The target is subunit C of NADH-quinone oxidoreductase from Halobacteroidaceae, or possibly one domain of it. Its binding site runs from a set of strands, across a helical patch, to a group of loops, and mixes nonpolar and polar side chains.

Target sequence: MEVELLKDQITDSSLEVKPDDLIQVMKILKSDSELAFNYLSNLTAVDYEDYFEVVYHLTSLKYKNLLEVRVRIDYQDPTITSVVDIWSSADWQEREVYDLFGINFSNHPNLKRILLTEDFVGHPLRKDYEM

The starting design is a three-helix minibinder of 70 residues: SDERRALYDSVVEAKIDLMKAVAEGKDEDEIDKLIERYVELLQNLGVSDEALEKLKRMLRERAKIMLEYQ

Every structure and binding outcome here is computed rather than measured. Each trial makes swaps in the baseline, the best design so far, and is judged against it. Swaps always refer to the binder, and target residues are identified as such.

Trial 1 is L45A+L55E. L45 in helix 2 rests on target P124, and L55 in helix 3 on target L115. By prediction, the pair appears to compromise binding severely. No reliable complex emerges, so contacts cannot explain the loss. Shrinking one leucine and putting a charge in place of another plausibly spoils nonpolar packing.

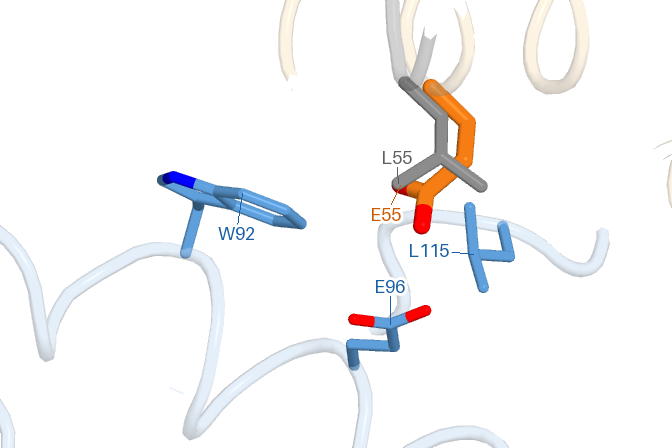
L55E beside target W92, E96 and L115, with the old side chain gray, the new one orange and target residues blue. Here and below, any dashes link polar atoms that lie close in one sampled model; the text follows the consensus of the predictions, so the two can differ.

Trial 2 is R62N+Y69M, both in helix 3, where R62 lies against target Q93 and Y69 against target L61. The variant's predicted grip is tighter than before, and it becomes the baseline. N62 hydrogen-bonds to the target's Y39 and S41 backbone, while M69 spreads over target T59, L61 and K64. A short amide and a flexible nonpolar chain seem to suit these strands, though their contributions cannot be separated.

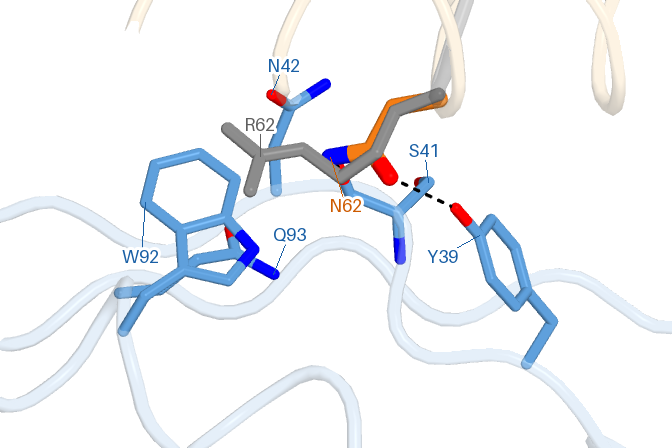
R62N among target Y39, S41, W92 and Q93.

Trial 3 is K15I+M69W. K15 in helix 1 forms a salt bridge with target E96, and M69 covers target T59, L61 and K64. This binder is predicted to stick far worse than the baseline, and its placement is uncertain. Isoleucine cannot pair with a carboxylate, and tryptophan may be too bulky for methionine's place. Either could be responsible.

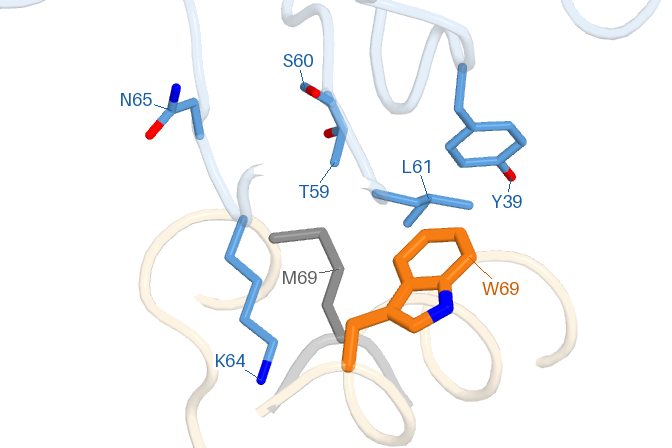
M69W, laid onto the earlier design's pose, near target T59, L61 and K64.

Trial 4 is A23E+Y38L. A23 in helix 1 just grazes target H57 and L66, while Y38 in helix 2 hydrogen-bonds to target E96. The computed result is a far weaker hit than the baseline, with no dependable bound structure. Leucine has no hydroxyl to offer, and glutamate may be unwelcome beside the target's nonpolar L66.

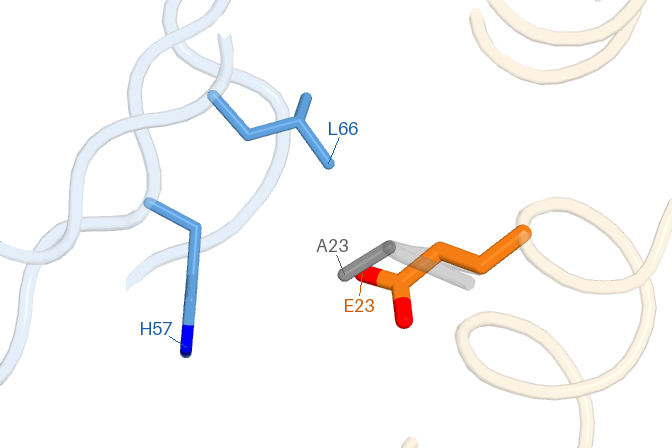
A23E next to target H57 and L66.

Trial 5 is M19H+M58F. M19 in helix 1 lies across target N42, T44 and H57, and M58 in helix 3 meets target W92. In the model, these swaps appear to weaken binding greatly. H19 hydrogen-bonds to target H57 but leaves T44, and F58 contacts target Q93 instead of W92. Rigid rings probably follow these surfaces less well than methionine does, and the new hydrogen bond does not compensate.

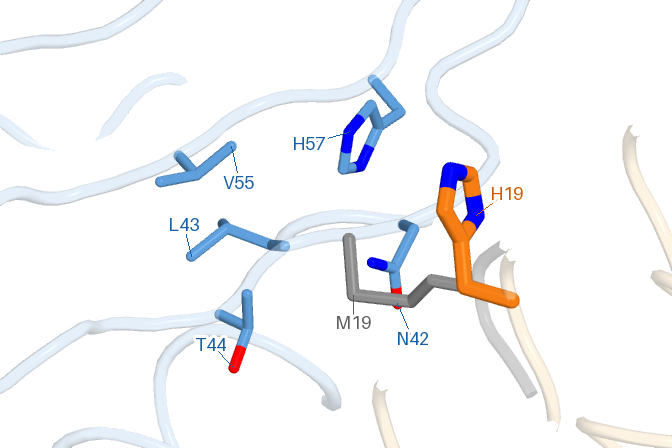
M19H facing target N42, T44 and H57.

Trial 6 is Y38H+G46M. Y38 bonds to target E96, whereas G46, in a binder loop, has no lasting target contact. The modelled grip is far looser than before, and there is no trustworthy complex to inspect. Histidine may be too short to reach the carboxylate, or the loop may need the backbone freedom of glycine.

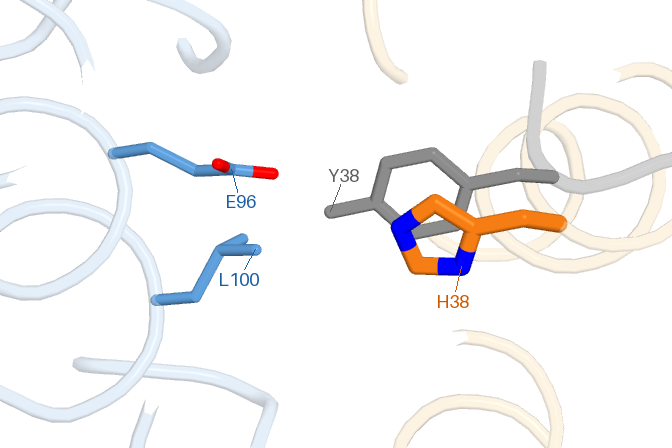
Y38H near target E96 and L100.

Trial 7 is R5Y+V47S. R5 in helix 1 leans on target K127 and hydrogen-bonds to its backbone, and the loop residue V47 touches target L115. The binder bearing these swaps is expected to stick much worse than the baseline. Y5 finds no steady partner. S47 stays against target L115 and bonds to its backbone, and binder L42 picks up target L100 and L115. Losing the arginine's contacts or the valine's nonpolar bulk apparently outweighs these gains.

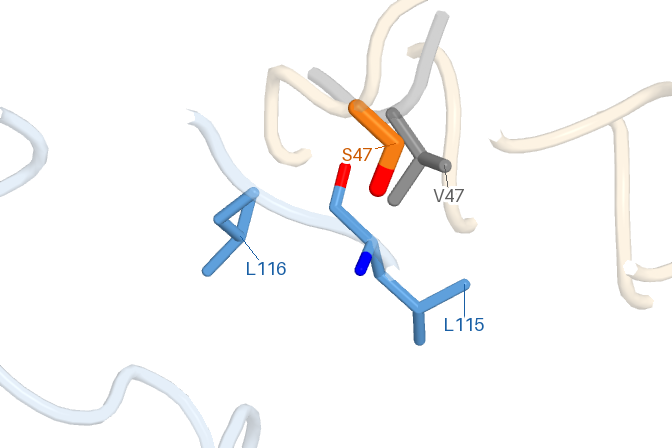
V47S beside target L115 and L116.

Trial 8 is V12T+K15N, both in helix 1. V12 sits against target L125, and K15 pairs with target E96. The prediction is a much weaker hit than the baseline, without a settled binding position. Threonine brings a hydroxyl into a nonpolar contact, and asparagine lacks lysine's charge and reach, so both swaps are suspects.

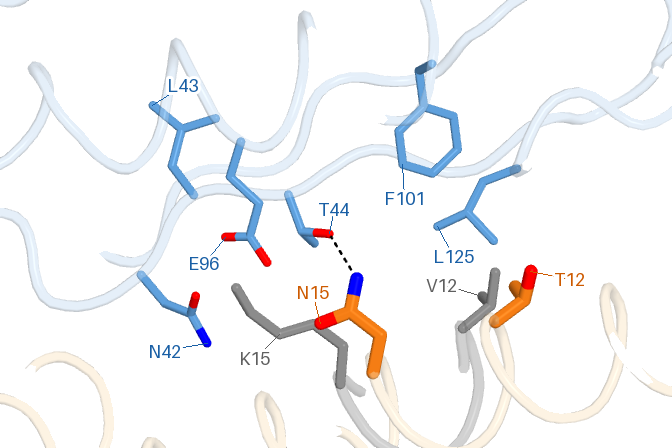
K15N and V12T with target L43, E96 and L125.

Trial 9 is A51G+L55F, in helix 3. A51 brushes target I114 and L115, and L55 nestles against target W92 and L115. As computed, the pair appears to damage binding badly. F55 reaches target E96 and I114 as well, but the binder shifts. K15 gains contacts while R5 lets go of target K127 and Y8 of target Y129. The larger ring may lever the binder out of position, and glycine may destabilize the helix.

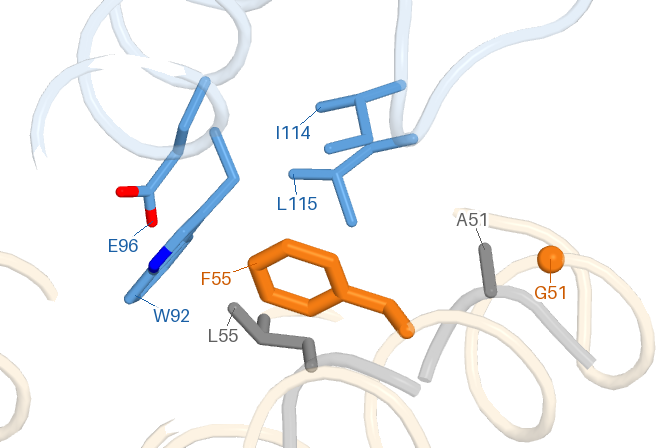
L55F and A51G among target W92, E96, I114 and L115.

Trial 10 is Y38H+M69F. Y38 supplies its hydrogen bond to target E96, and M69 spans target T59, L61 and K64. The predicted grip is much looser than before. H38 now hardly reaches target E96, and F69 keeps only target L61. Histidine is probably too short, and phenylalanine too stiff to follow methionine's path.

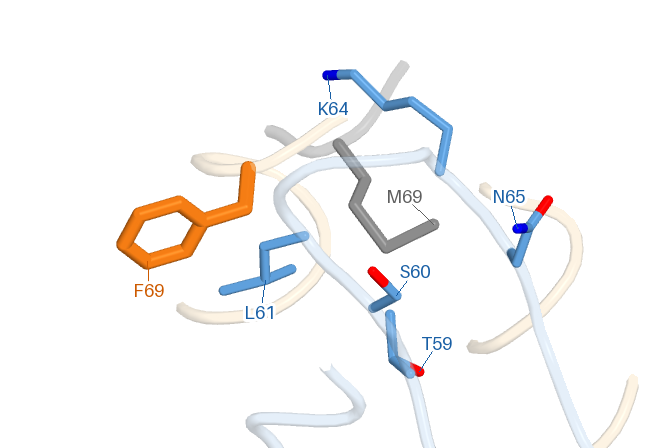
M69F beside target T59, L61 and K64.

Trial 11 is K15F+S48A. K15 holds the salt bridge to target E96, and the loop residue S48 skims target L115. This binder is modelled as sticking far worse than the baseline and cannot be placed with confidence. Every replacement of K15 has now accompanied a large loss, which points to the salt bridge, although a second swap is always present.

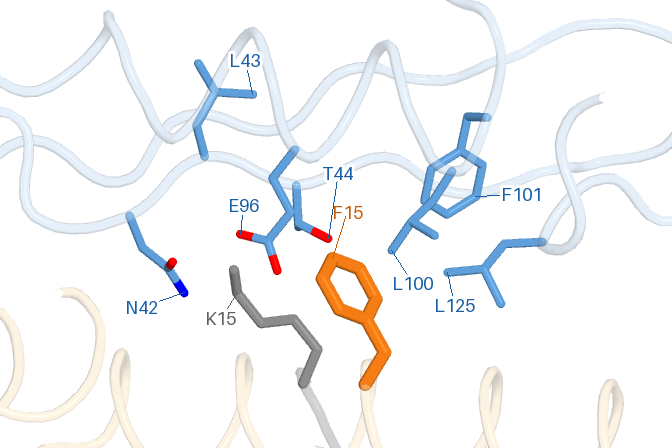
K15F near target L43, E96, L100 and F101.

Trial 12 is R4Y+I65L. R4 in helix 1 lies on target M131, and I65 in helix 3 on target Y39. The variant is a far weaker predicted hit than the baseline. Y4 only grazes target R126 and Y129, and L65 has no stable contact. Nearby, binder Y8 loses target Y129 and binder M66 loses target T59, suggesting that both ends of the interface loosen.

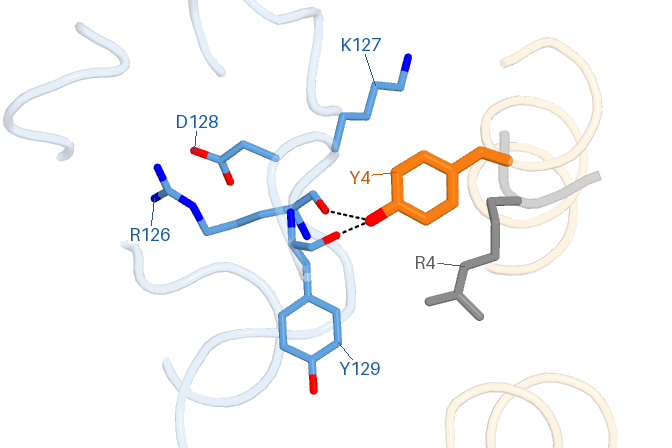
R4Y near target R126, K127 and Y129, with the old binder laid onto the new pose.

Trial 13 is R4E+M69S. R4 contacts target M131, and M69 target T59, L61 and K64. By prediction, the swaps appear to cut binding sharply. E4 scarcely meets target M131, S69 retains only target L61, and binder L45 comes off target P124. Both new side chains are shorter, and probably cover too little surface.

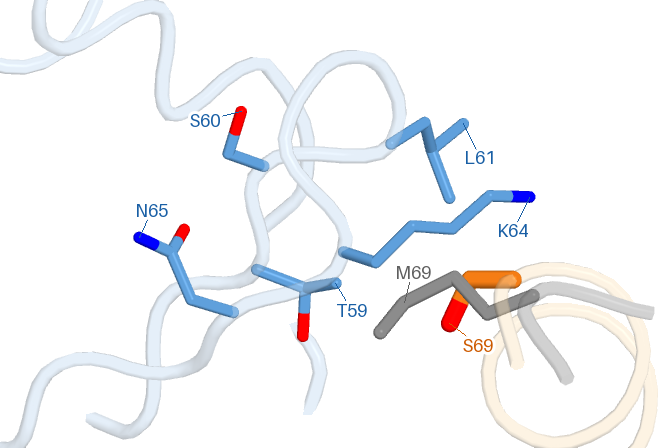
M69S beside target T59, L61 and K64.

Trial 14 is A23F+I65V. A23 makes only glancing contact with target H57 and L66, and I65 rests on target Y39. The computed grip is tighter than before, so both swaps join the baseline. F23 lies across target H57, L66, L67 and E68, and V65 touches target Y39 and L61. The binder's M19 gains a backbone hydrogen bond with target N42, though R5 releases target K127. The ring likely covers strand surface beyond alanine's reach, but valine may share the credit.

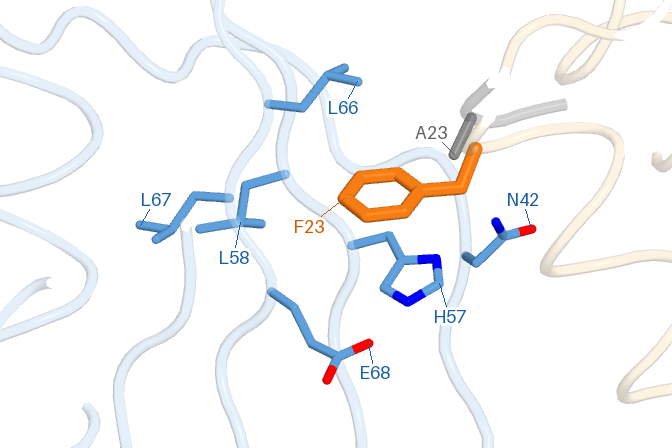
A23F with target H57, L66, L67 and E68.

Trial 15 is L59I+N62Q, in helix 3. L59 touches target W92, and N62 bonds to the target's Y39 and S41 backbone. This binder is predicted to stick far worse than the baseline. I59 still meets target W92. Q62 bonds to the target's Y39, W92, Q93 and L40 backbone but gives up S41, and binder M19 loses target H57. The longer amide may disturb the fit despite its added hydrogen bonds.

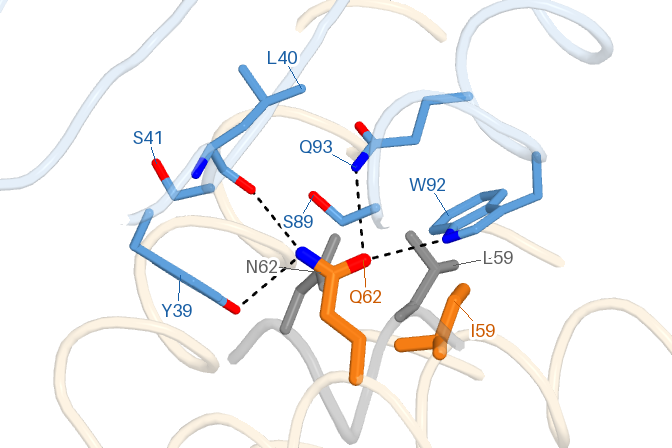
N62Q and L59I among target Y39, L40, S41, W92 and Q93.

Trial 16 is Y8K+M66L. Y8 in helix 1 lies against target P124 and Y129, and M66 in helix 3 against target Y39, S41 and T59. The prediction is a hit comparable to the baseline, which stays unchanged. K8 runs along target L125 and hydrogen-bonds to the backbone of target R126, while L66 keeps methionine's partners. This looks like an even exchange of contacts.

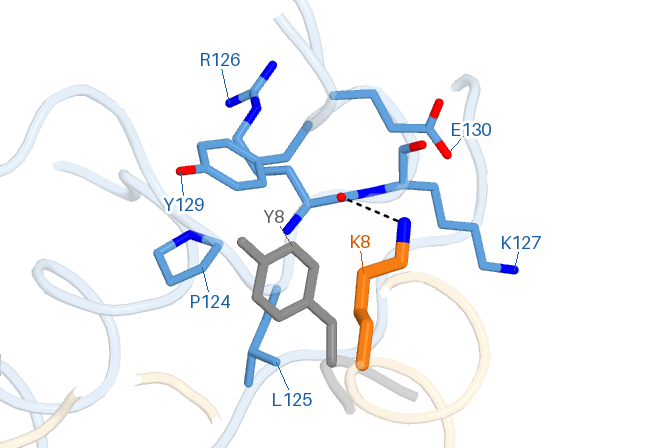
Y8K near target P124, L125, R126 and Y129.

Trial 17 is M58L+L59I, at neighboring positions that both touch target W92. In the model the pair appears to be neutral, and it is not carried forward. Both new side chains keep that contact, so the tryptophan seems to accept various aliphatic partners. Tolerance of L59I here also makes N62Q the likelier cause of the loss in trial 15.

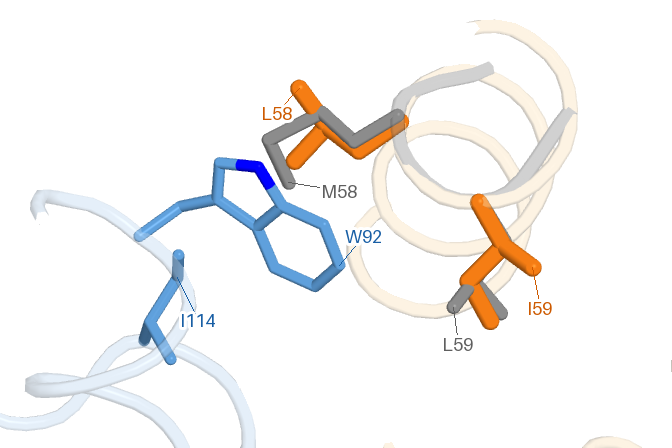
M58L and L59I beside target W92 and I114.

Trial 18 is Y8K+K54S. Y8 rests on target P124 and Y129, while K54 in helix 3 has no persistent target contact. The predicted grip is tighter than before, and both swaps are kept. K8 again meets the target's L125 and R126 backbone, S54 makes no steady contact, and binder A51 settles onto target L115. Those gains also occur in trial 16, so contacts do not explain the difference. K54S may help indirectly, or M66L may have masked a benefit of Y8K.

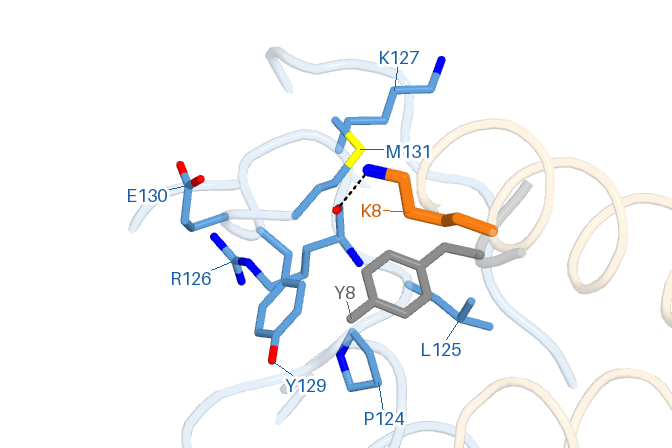
Y8K with target P124, L125, R126, Y129 and M131.

The best design overall is this last baseline, Y8K+A23F+K54S+R62N+I65V+Y69M, which is predicted to bind far better than the start.

Final sequence: SDERRALKDSVVEAKIDLMKAVFEGKDEDEIDKLIERYVELLQNLGVSDEALESLKRMLRENAKVMLEMQ

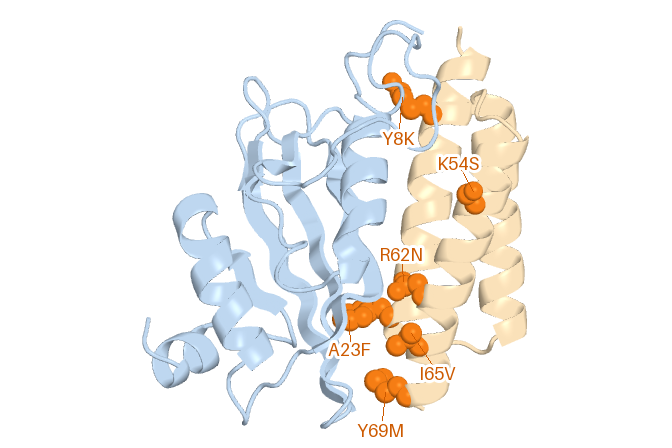
The whole final complex, with the target pale blue, the binder pale orange and side chains that differ from the start as orange spheres.

What does this target want? Because swaps always come in pairs, each preference is an inference. At the center, the predictions favor K15 and Y38 on the binder, a positive charge and a far-reaching hydroxyl that both engage target E96. Beside them they favor aliphatic side chains at binder positions 47, 55, 58 and 59, covering target W92 and L115. Conservative changes at 58 and 59 are tolerated, whereas variants with a ring at 55 or 58, or a charge at 55, fare much worse.

Along the target's strands, the predictions favor a binder with an aromatic ring at 23, flexible methionines at 19 and 69, and a short amide at 62 for target Y39 and S41. Valine or isoleucine suits 65, and methionine or leucine suits 66. Against the loop from target P124 to M131, they favor keeping binder R4, V12 and L45, with lysine or tyrosine at 8. The changes to avoid are removing the partners of target E96, replacing the methionines at 19 and 69 with rings or short polar groups, and accepting extra hydrogen bonds at the expense of a close fit.